Designing a minibinder against an RCK N-terminal domain-containing protein

How does a small protein grip a helical surface where oily side chains lie beside charged and polar ones? It has to shield the former from water while leaving the latter with water or a suitable partner. Here that surface belongs to an RCK N-terminal domain-containing protein from Bacteroidota, and the minibinder has 92 residues. All structures and binding effects below are computed predictions, not experimental measurements.

Target sequence: MKKFEILLVVKSTAPVIEKLKNHNNINIHLANDEEQAIDQMSARNIDIIVYEGSADFSLRNKLKSLKTILRPDAEIVEYDERNLNALPDDLKMAMEKINSKYDGMPKFFEGPELD

Starting binder: SSKRFKLVAVIPRSQGVIVRAYYDKENNEIALIAIKGGEIKAAIYLKLKNGKIVEVLDVIEEPEEYSEEELLELFEKQQEEDLKRRKKEEEQ

Backbone model:
Amino acid sequence: MKKFEILLVVKSTAPVIEKLKNHNNINIHLANDEEQAIDQMSARNIDIIVYEGSADFSLRNKLKSLKTILRPDAEIVEYDERNLNALPDDLKMAMEKINSKYDGMPKFFEGPELD
Amino acid sequence: SSKRFKLVAVIPRSQGVIVRAYYDKENNEIALIAIKGGEIKAAIYLKLKNGKIVEVLDVIEEPEEYSEEELLELFEKQQEEDLKRRKKEEEQ
Repeated sequence: MKKFEILLVVKSTAPVIEKLKNHNNINIHLANDEEQAIDQMSARNIDIIVYEGSADFSLRNKLKSLKTILRPDAEIVEYDERNLNALPDDLKMAMEKINSKYDGMPKFFEGPELD
Repeated sequence: SSKRFKLVAVIPRSQGVIVRAYYDKENNEIALIAIKGGEIKAAIYLKLKNGKIVEVLDVIEEPEEYSEEELLELFEKQQEEDLKRRKKEEEQ
């Protein structure tokens, strides 16, 4: 089974990590600021970008623009700290959307072309 | 006008997205404009260090409401304001 590469953007250790750690089909990569998020998106084939929906407006706009530019095939999932129980279903929906898009498409132009 | 930025790359991405990269050698900064279907989808201004992106300096909300030229002019204004602020801080 293919594992999904998930970029989780959080400022500190958060309960969201505990909600996700029991899922065998994901690899979680952490970033606590925009520089780390850029590094992860540049170095890895990130499938899903996860951050809190109430996060700072500036950070959210930066992540959306970075996704469009660096990883246009990636999906964004916003979570609510007050309703973490919804996150697994939201991730499942994002994974299903990705699987329907990627059937047979080559991964030819990823990574450091921006350098 | 926006003559400080030079187009240095046109990068095809997946999903029909094309990224145009505009570089300012004097400040080592880059503007990236993503286009899909003739519409501008993202416009972002970035700082480089050793050829790597290290910081997002500005993001244009609703970039589709501007031309490419207008977007570059906005980034030039932001660059000029940042430079003035840094010089003032150095005097203090």

Each step mutates the running best, which at first is the starting binder.

The binder's Ala34, on its third strand, only grazes the target's Thr68 and Ile69. Claim: the Ala34Lys variant is a better binder than the running best. Agree or disagree? Disagree; it is predicted to bind worse and is dropped. No reliable binding pose emerges. A long, charged side chain probably fits poorly so close to the oily Ile69.

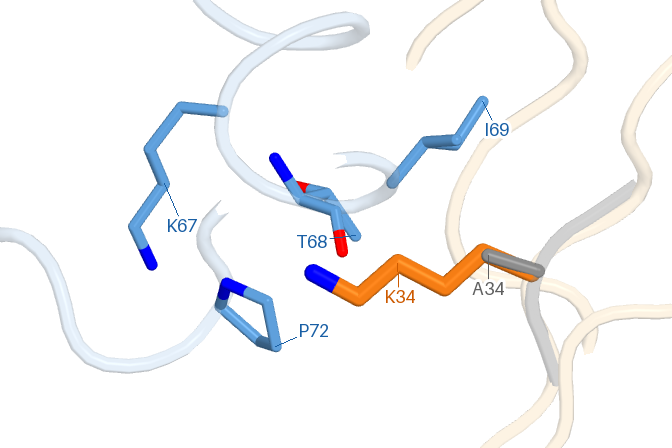
Ala34Lys laid onto the earlier pose, with the old side chain gray, the new one orange and the target's Lys67, Thr68, Ile69 and Pro72 blue. Throughout, dashed lines are the polar contacts of just the one model drawn; the text counts only contacts that most of the models share.

On the binder's fourth strand, Ala42 rests against the target's Ser65, Thr68 and Ile69, while the binder's loop residue Val59 meets the target's Asn61 and Lys62. What is the verdict on Ala42Ile with Val59Leu? Neutral in the prediction, so the running best stays. Leu59 keeps both partners, but Ile42 loses Ile69. The binder's Val19 also leaves Ile69, and its Gln15 leaves the target's Asp73. The extra bulk seems to bring no net gain.

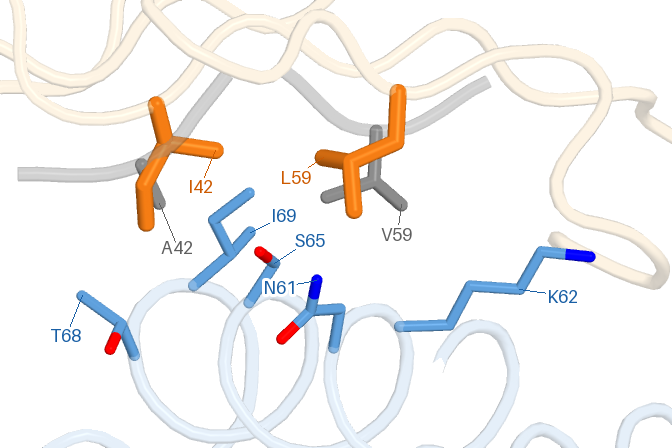
Ala42Ile and Val59Leu beside the target's Asn61, Lys62, Ser65, Thr68 and Ile69.

Val17, on the binder's second strand, lies against the target's Pro72, and Ala34 still skims Thr68 and Ile69. What happens if we go with Val17Thr and Ala34Ser? Predicted binding gets weaker, and the pair is set aside. The variant cannot be placed with confidence. Both mutations bring a hydroxyl toward nonpolar target atoms, which may cost hydration without supplying a hydrogen bond.

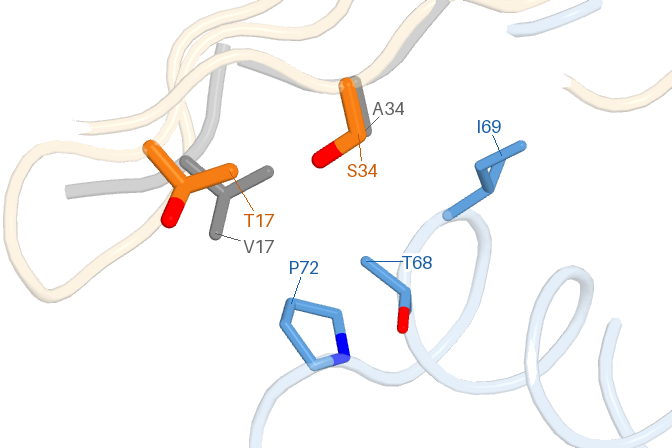
Val17Thr and Ala34Ser laid onto the earlier pose, near the target's Thr68, Ile69 and Pro72.

The binder's loop residue Leu57 has no lasting target contact, whereas Val59 sits against Asn61 and Lys62. Do Leu57Phe and Val59Gln together favour or disfavour binding? They strongly favour it in the model, and this becomes the running best. Phe57 just reaches Lys62, while Gln59 keeps both partners and adds a hydrogen bond to Ser65.

Elsewhere, the binder's Ala34 settles onto Ile69, its Ile53 gains the target's Glu35, and its Val56 switches a backbone hydrogen bond from the target's Glu34 to Glu35. Val56 also leaves the target's Leu66, and the binder's Glu61 loses its hydrogen bond to the target's Asn61. A broader reseating may explain the gain, which cannot be assigned to either mutation alone.

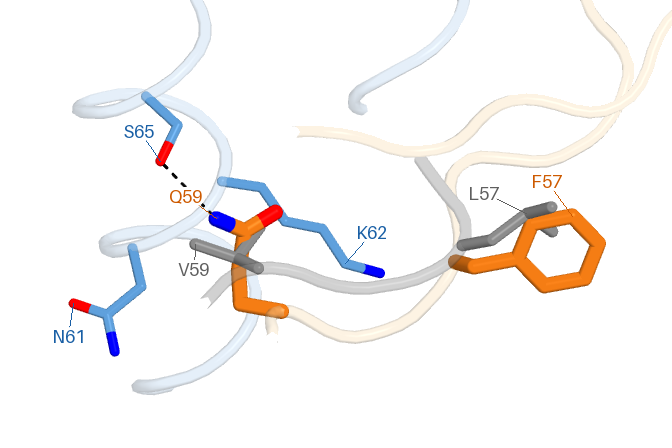
Leu57Phe and Val59Gln with the target's Asn61, Lys62 and Ser65.

The binder's Ala34 now presses on Ile69, and its Phe57 brushes Lys62. Would you agree that Ala34Val with Phe57Trp makes a better binder? Disagree; the variant is predicted to bind far worse and is discarded. It has no dependable pose. Valine, like lysine and serine, is larger than alanine, so position 34 may be short of room, though the tryptophan could also be responsible.

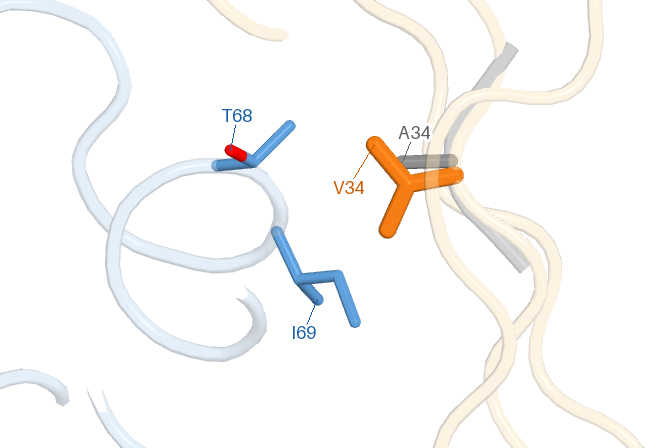
Ala34Val laid onto the earlier pose, next to the target's Thr68 and Ile69.

Leu32, on the binder's third strand, contacts Ile69, while Gln59 touches Asn61 and Lys62 and hydrogen-bonds to Ser65. What is the verdict on Leu32Phe with Gln59Leu? Highly detrimental to predicted binding, so neither is kept. The model finds no convincing complex. Leucine at 59 cannot make that hydrogen bond, but it was tolerated in an earlier pair, which casts some suspicion on the bulky ring at 32.

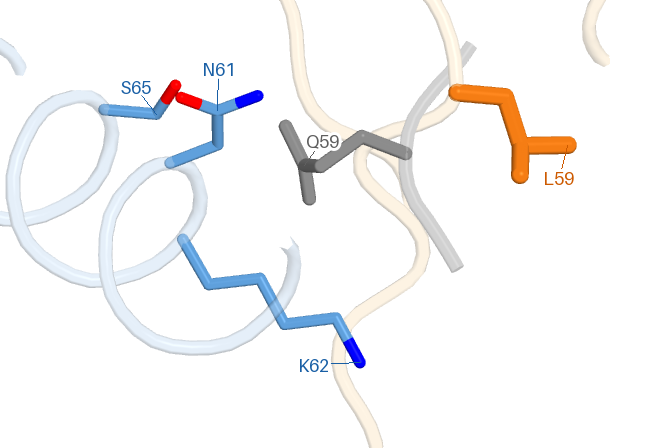
Gln59Leu near the target's Asn61, Lys62 and Ser65.

Ile53, on the binder's fifth strand, nestles against the target's Glu35 and Ile38. What happens with Ile53Leu? Modelled binding gets much weaker, and isoleucine stays. Leu53 hardly reaches Ile38. The binder's Val54 gains Glu35 and its Val56 regains Leu66, but Val56 loses its hold on Glu35 and Ala34 leaves Ile69. Since the two side chains are isomers, shape is the likely cause: isoleucine branches nearer the backbone, which also suits a strand.

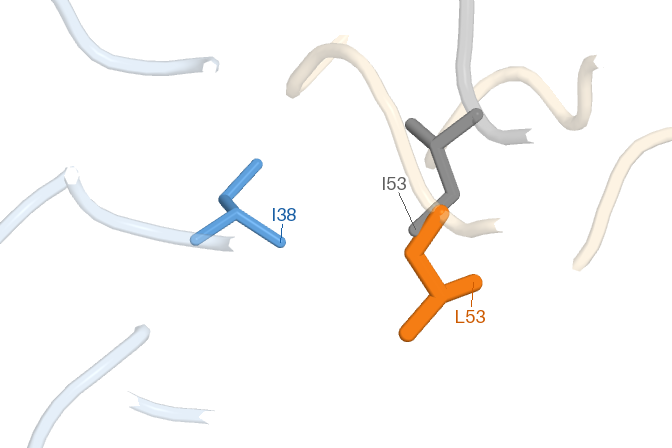
Ile53Leu beside the target's Ile38, with the old binder laid onto the new pose.

Ala43, on the binder's fourth strand, makes only glancing contact with Ser65 and Ile69. Does Ala43Val favour or disfavour binding? It favours predicted binding and joins the running best. Val43 touches the same residues just as lightly, but the binder's Ile44 gains Ser65, and its Asp58 hydrogen-bonds to Ser65 and trades a salt bridge with Lys62 for packing. Val56 loses its backbone bond to Glu35, and Gln59 leaves Lys62. Valine favours strands, so it may act by steadying its neighbours.

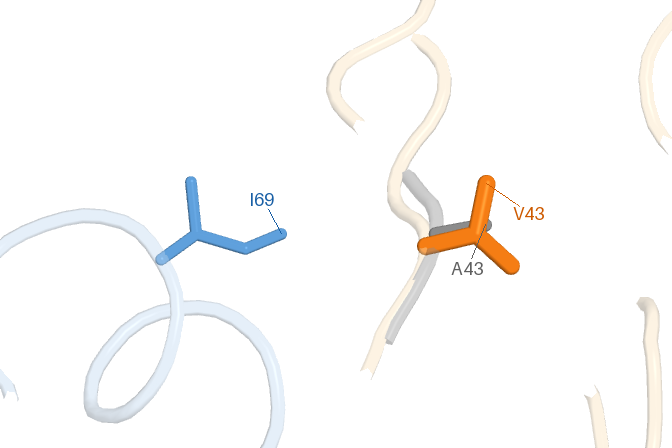
Ala43Val near the target's Ile69.

The binder's loop residue Gln15 lies against Pro72 and Asp73 and hydrogen-bonds to Asp73, while its Glu55 skims the target's Glu35. Claim: Gln15Asn with Glu55Ser improves on the running best. Agree or disagree? Disagree; computed binding is far worse, and the pair is dropped. No trustworthy pose is found. Asparagine is one carbon shorter and may not reach Asp73 as glutamine does, although the serine's share is unknown.

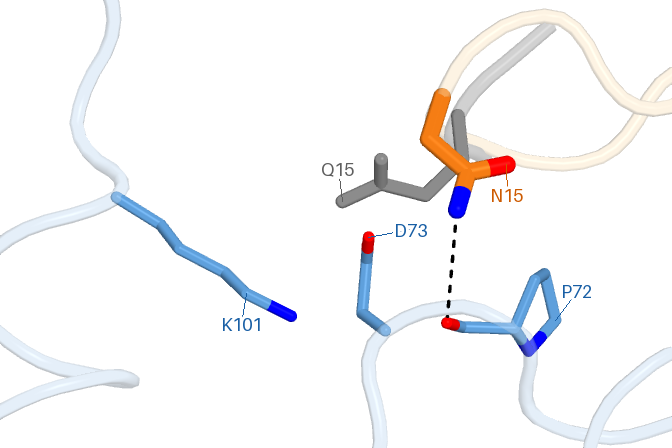
Gln15Asn with the target's Pro72, Asp73 and Lys101.

Val19, on the binder's second strand, leans on Ile69, and Leu46, on its fourth, grazes Ile38. What is the verdict on Val19Ala with Leu46Val? Strongly detrimental in the prediction, so both are rejected. The binder's placement becomes uncertain. Each mutation removes nonpolar bulk, plausibly leaving gaps at the interface or within the binder itself.

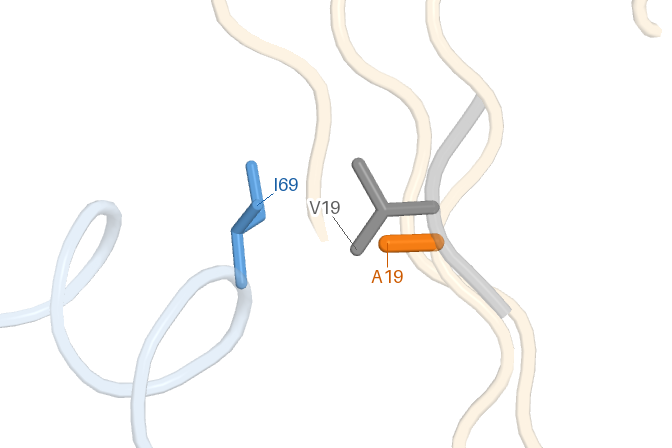
Val19Ala beside the target's Ile69.

The binder's Gln15 still engages Pro72 and Asp73, and its Leu32 covers Ile69. What happens if we go with Gln15His and Leu32Asp? Binding is expected to weaken greatly, and the running best stands. There is no reliable pose to inspect. Burying a carboxylate against isoleucine is likely to be costly, and histidine's rigid ring may not reproduce glutamine's hydrogen bond.

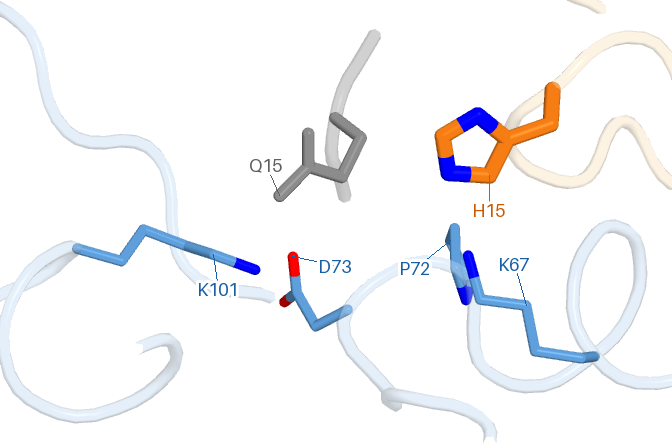
Gln15His laid onto the earlier pose, among the target's Lys67, Pro72, Asp73 and Lys101.

On the binder's fourth strand, Ile40 makes no steady target contact, while Ile44 spans Lys62, Ser65, Leu66 and Ile69. Do Ile40Val and Ile44Leu favour or disfavour binding? They heavily disfavour it in the model and are not kept. Val40 remains clear of the target, and Leu44 retains only Leu66. The binder's Asp58 regains its salt bridge and Gln59 bonds to Ser65, but Asp58 loses its own bond to Ser65 and Gln15 slips off Pro72. The poorer fit at 44 is the likelier cause, though it is not tested alone.

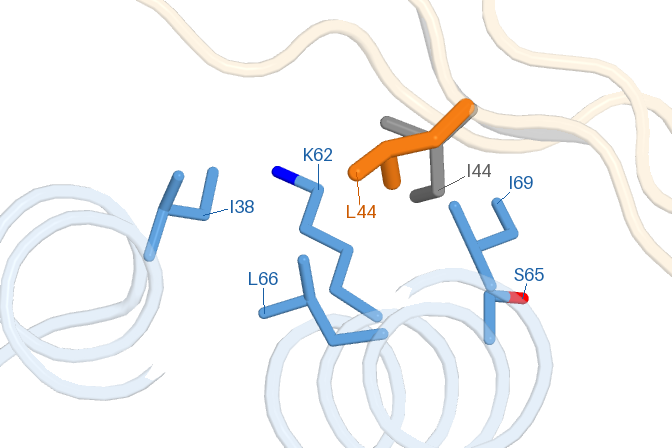
Ile44Leu with the target's Ile38, Lys62, Ser65, Leu66 and Ile69.

By now neither the binder's strand residue Tyr45 nor its loop residue Gln59 holds a steady target contact. Would you agree that Tyr45Arg with Gln59Gly makes a better binder? Agree; it is predicted to bind better and becomes the running best. Neither new residue engages the target. However, the binder's Val56 recovers its backbone bond to Glu35, and its Asp58 hydrogen-bonds to the target's Ser58 and exchanges packing on Lys62 for a salt bridge. Ile44 leaves Ser65, and Ile53 leaves Glu35. Glycine may let the loop reposition Asp58, but arginine could contribute too.

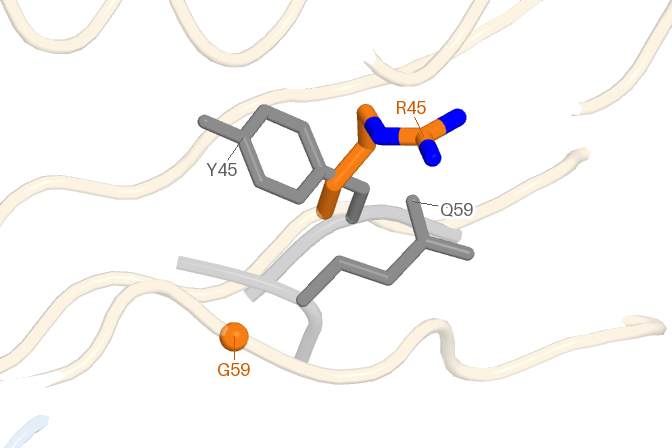
Tyr45Arg and Gln59Gly, with no target residue close enough to be drawn.

The binder's Ile53 now rests on the target's Ile38. What is the verdict on Ile53Gln? Very detrimental to modelled binding, so it is dropped. Gln53 lies against Glu35 and no longer covers Ile38. With the leucine result, this suggests that the position needs both isoleucine's oiliness and its shape.

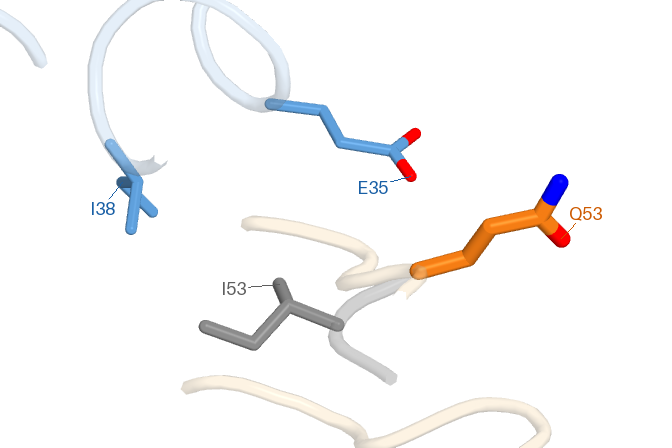
Ile53Gln near the target's Glu35 and Ile38.

Arg13, on the binder's first strand, lies along Pro72 and hydrogen-bonds to the backbone of Ile69, while the binder's Lys41 brushes Thr68. What happens with Arg13Glu and Lys41Glu? Predicted binding gets weaker, and neither is carried forward. Glu41 still brushes Thr68, and Glu13 keeps Pro72 but loses the hydrogen bond. A carboxylate cannot donate to a backbone carbonyl, and added negative charge may be unwelcome near Asp73.

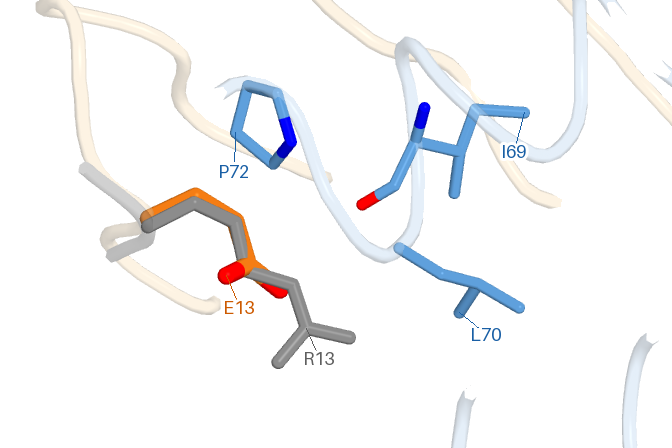
Arg13Glu with the target's Ile69, Leu70 and Pro72.

The binder's Ile44 contacts Lys62, Leu66 and Ile69, and its Asp58 bonds to the target's Ser58 and pairs with Lys62. Do Ile44Met and Asp58Ser favour or disfavour binding? They sharply disfavour predicted binding and are discarded. Met44 keeps Lys62 and Leu66 but, like leucine, loses Ile69. The binder's new serine only skims its two partners, without the hydrogen bond or salt bridge. Either loss could account for the decline.

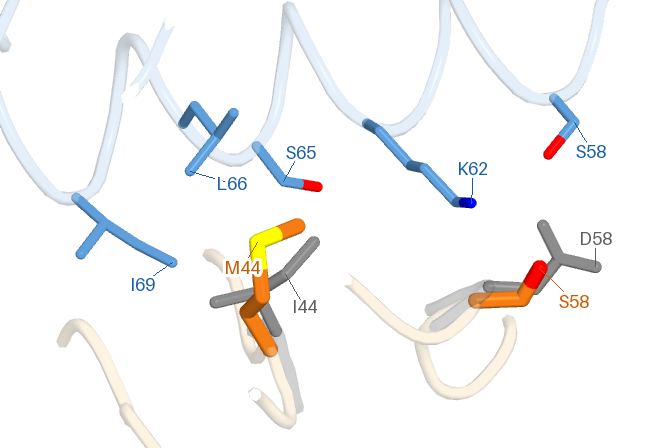
Ile44Met and Asp58Ser among the target's Ser58, Lys62, Ser65, Leu66 and Ile69.

The binder's Leu32 sits on Ile69, and its Phe57 lightly touches Lys62. Claim: Leu32Phe with Phe57Val beats the running best. Agree or disagree? Disagree; it is predicted to bind far worse and is not kept. No credible pose is obtained. Both variants carrying Phe32 fare badly, which suggests crowding beside Ile69, although each includes a second mutation.

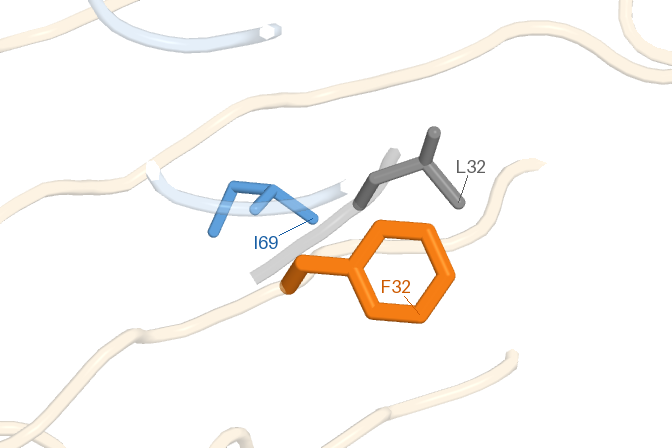
Leu32Phe next to the target's Ile69.

The best design overall is the one formed by the Tyr45Arg and Gln59Gly step. Relative to the start it carries Ala43Val, Tyr45Arg, Leu57Phe and Val59Gly, and it is predicted to bind far better, with a confidently modelled interface.

Final binder: SSKRFKLVAVIPRSQGVIVRAYYDKENNEIALIAIKGGEIKAVIRLKLKNGKIVEVFDGIEEPEEYSEEELLELFEKQQEEDLKRRKKEEEQ

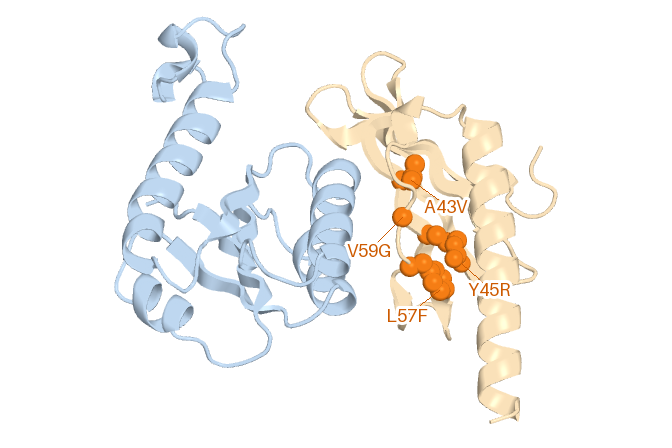
The whole final complex, with the target pale blue, the binder pale orange and the side chains that differ from the start as orange spheres.

What does this target want from a binder? The predictions favour a closely fitted nonpolar surface around the target's Ile69, supplied by the binder's Val19, Leu32, Ala34, Ala42 and Ile44, with a small residue at 34. They favour isoleucine at 44, reaching Lys62, Leu66 and Ile69, and at 53, covering Ile38.

At one edge, the binder's Val17, Arg13 and Gln15 cover Pro72, with hydrogen-bond donors at 13 for the Ile69 backbone and at 14 and 15 for Asp73. At the other, the binder's Val56 makes backbone bonds to Glu35 and Lys62, and its acidic Asp58 engages the target's Ser58 and Lys62. The retained mutations barely meet the target, if at all, so they may work by positioning these contacts.

The predictions argue against charge or aromatic bulk beside Ile69, against trimming the nonpolar side chains, and against removing the polar partners at either edge, though much of that evidence comes from paired mutations. They also warn against treating leucine as interchangeable with isoleucine at this interface.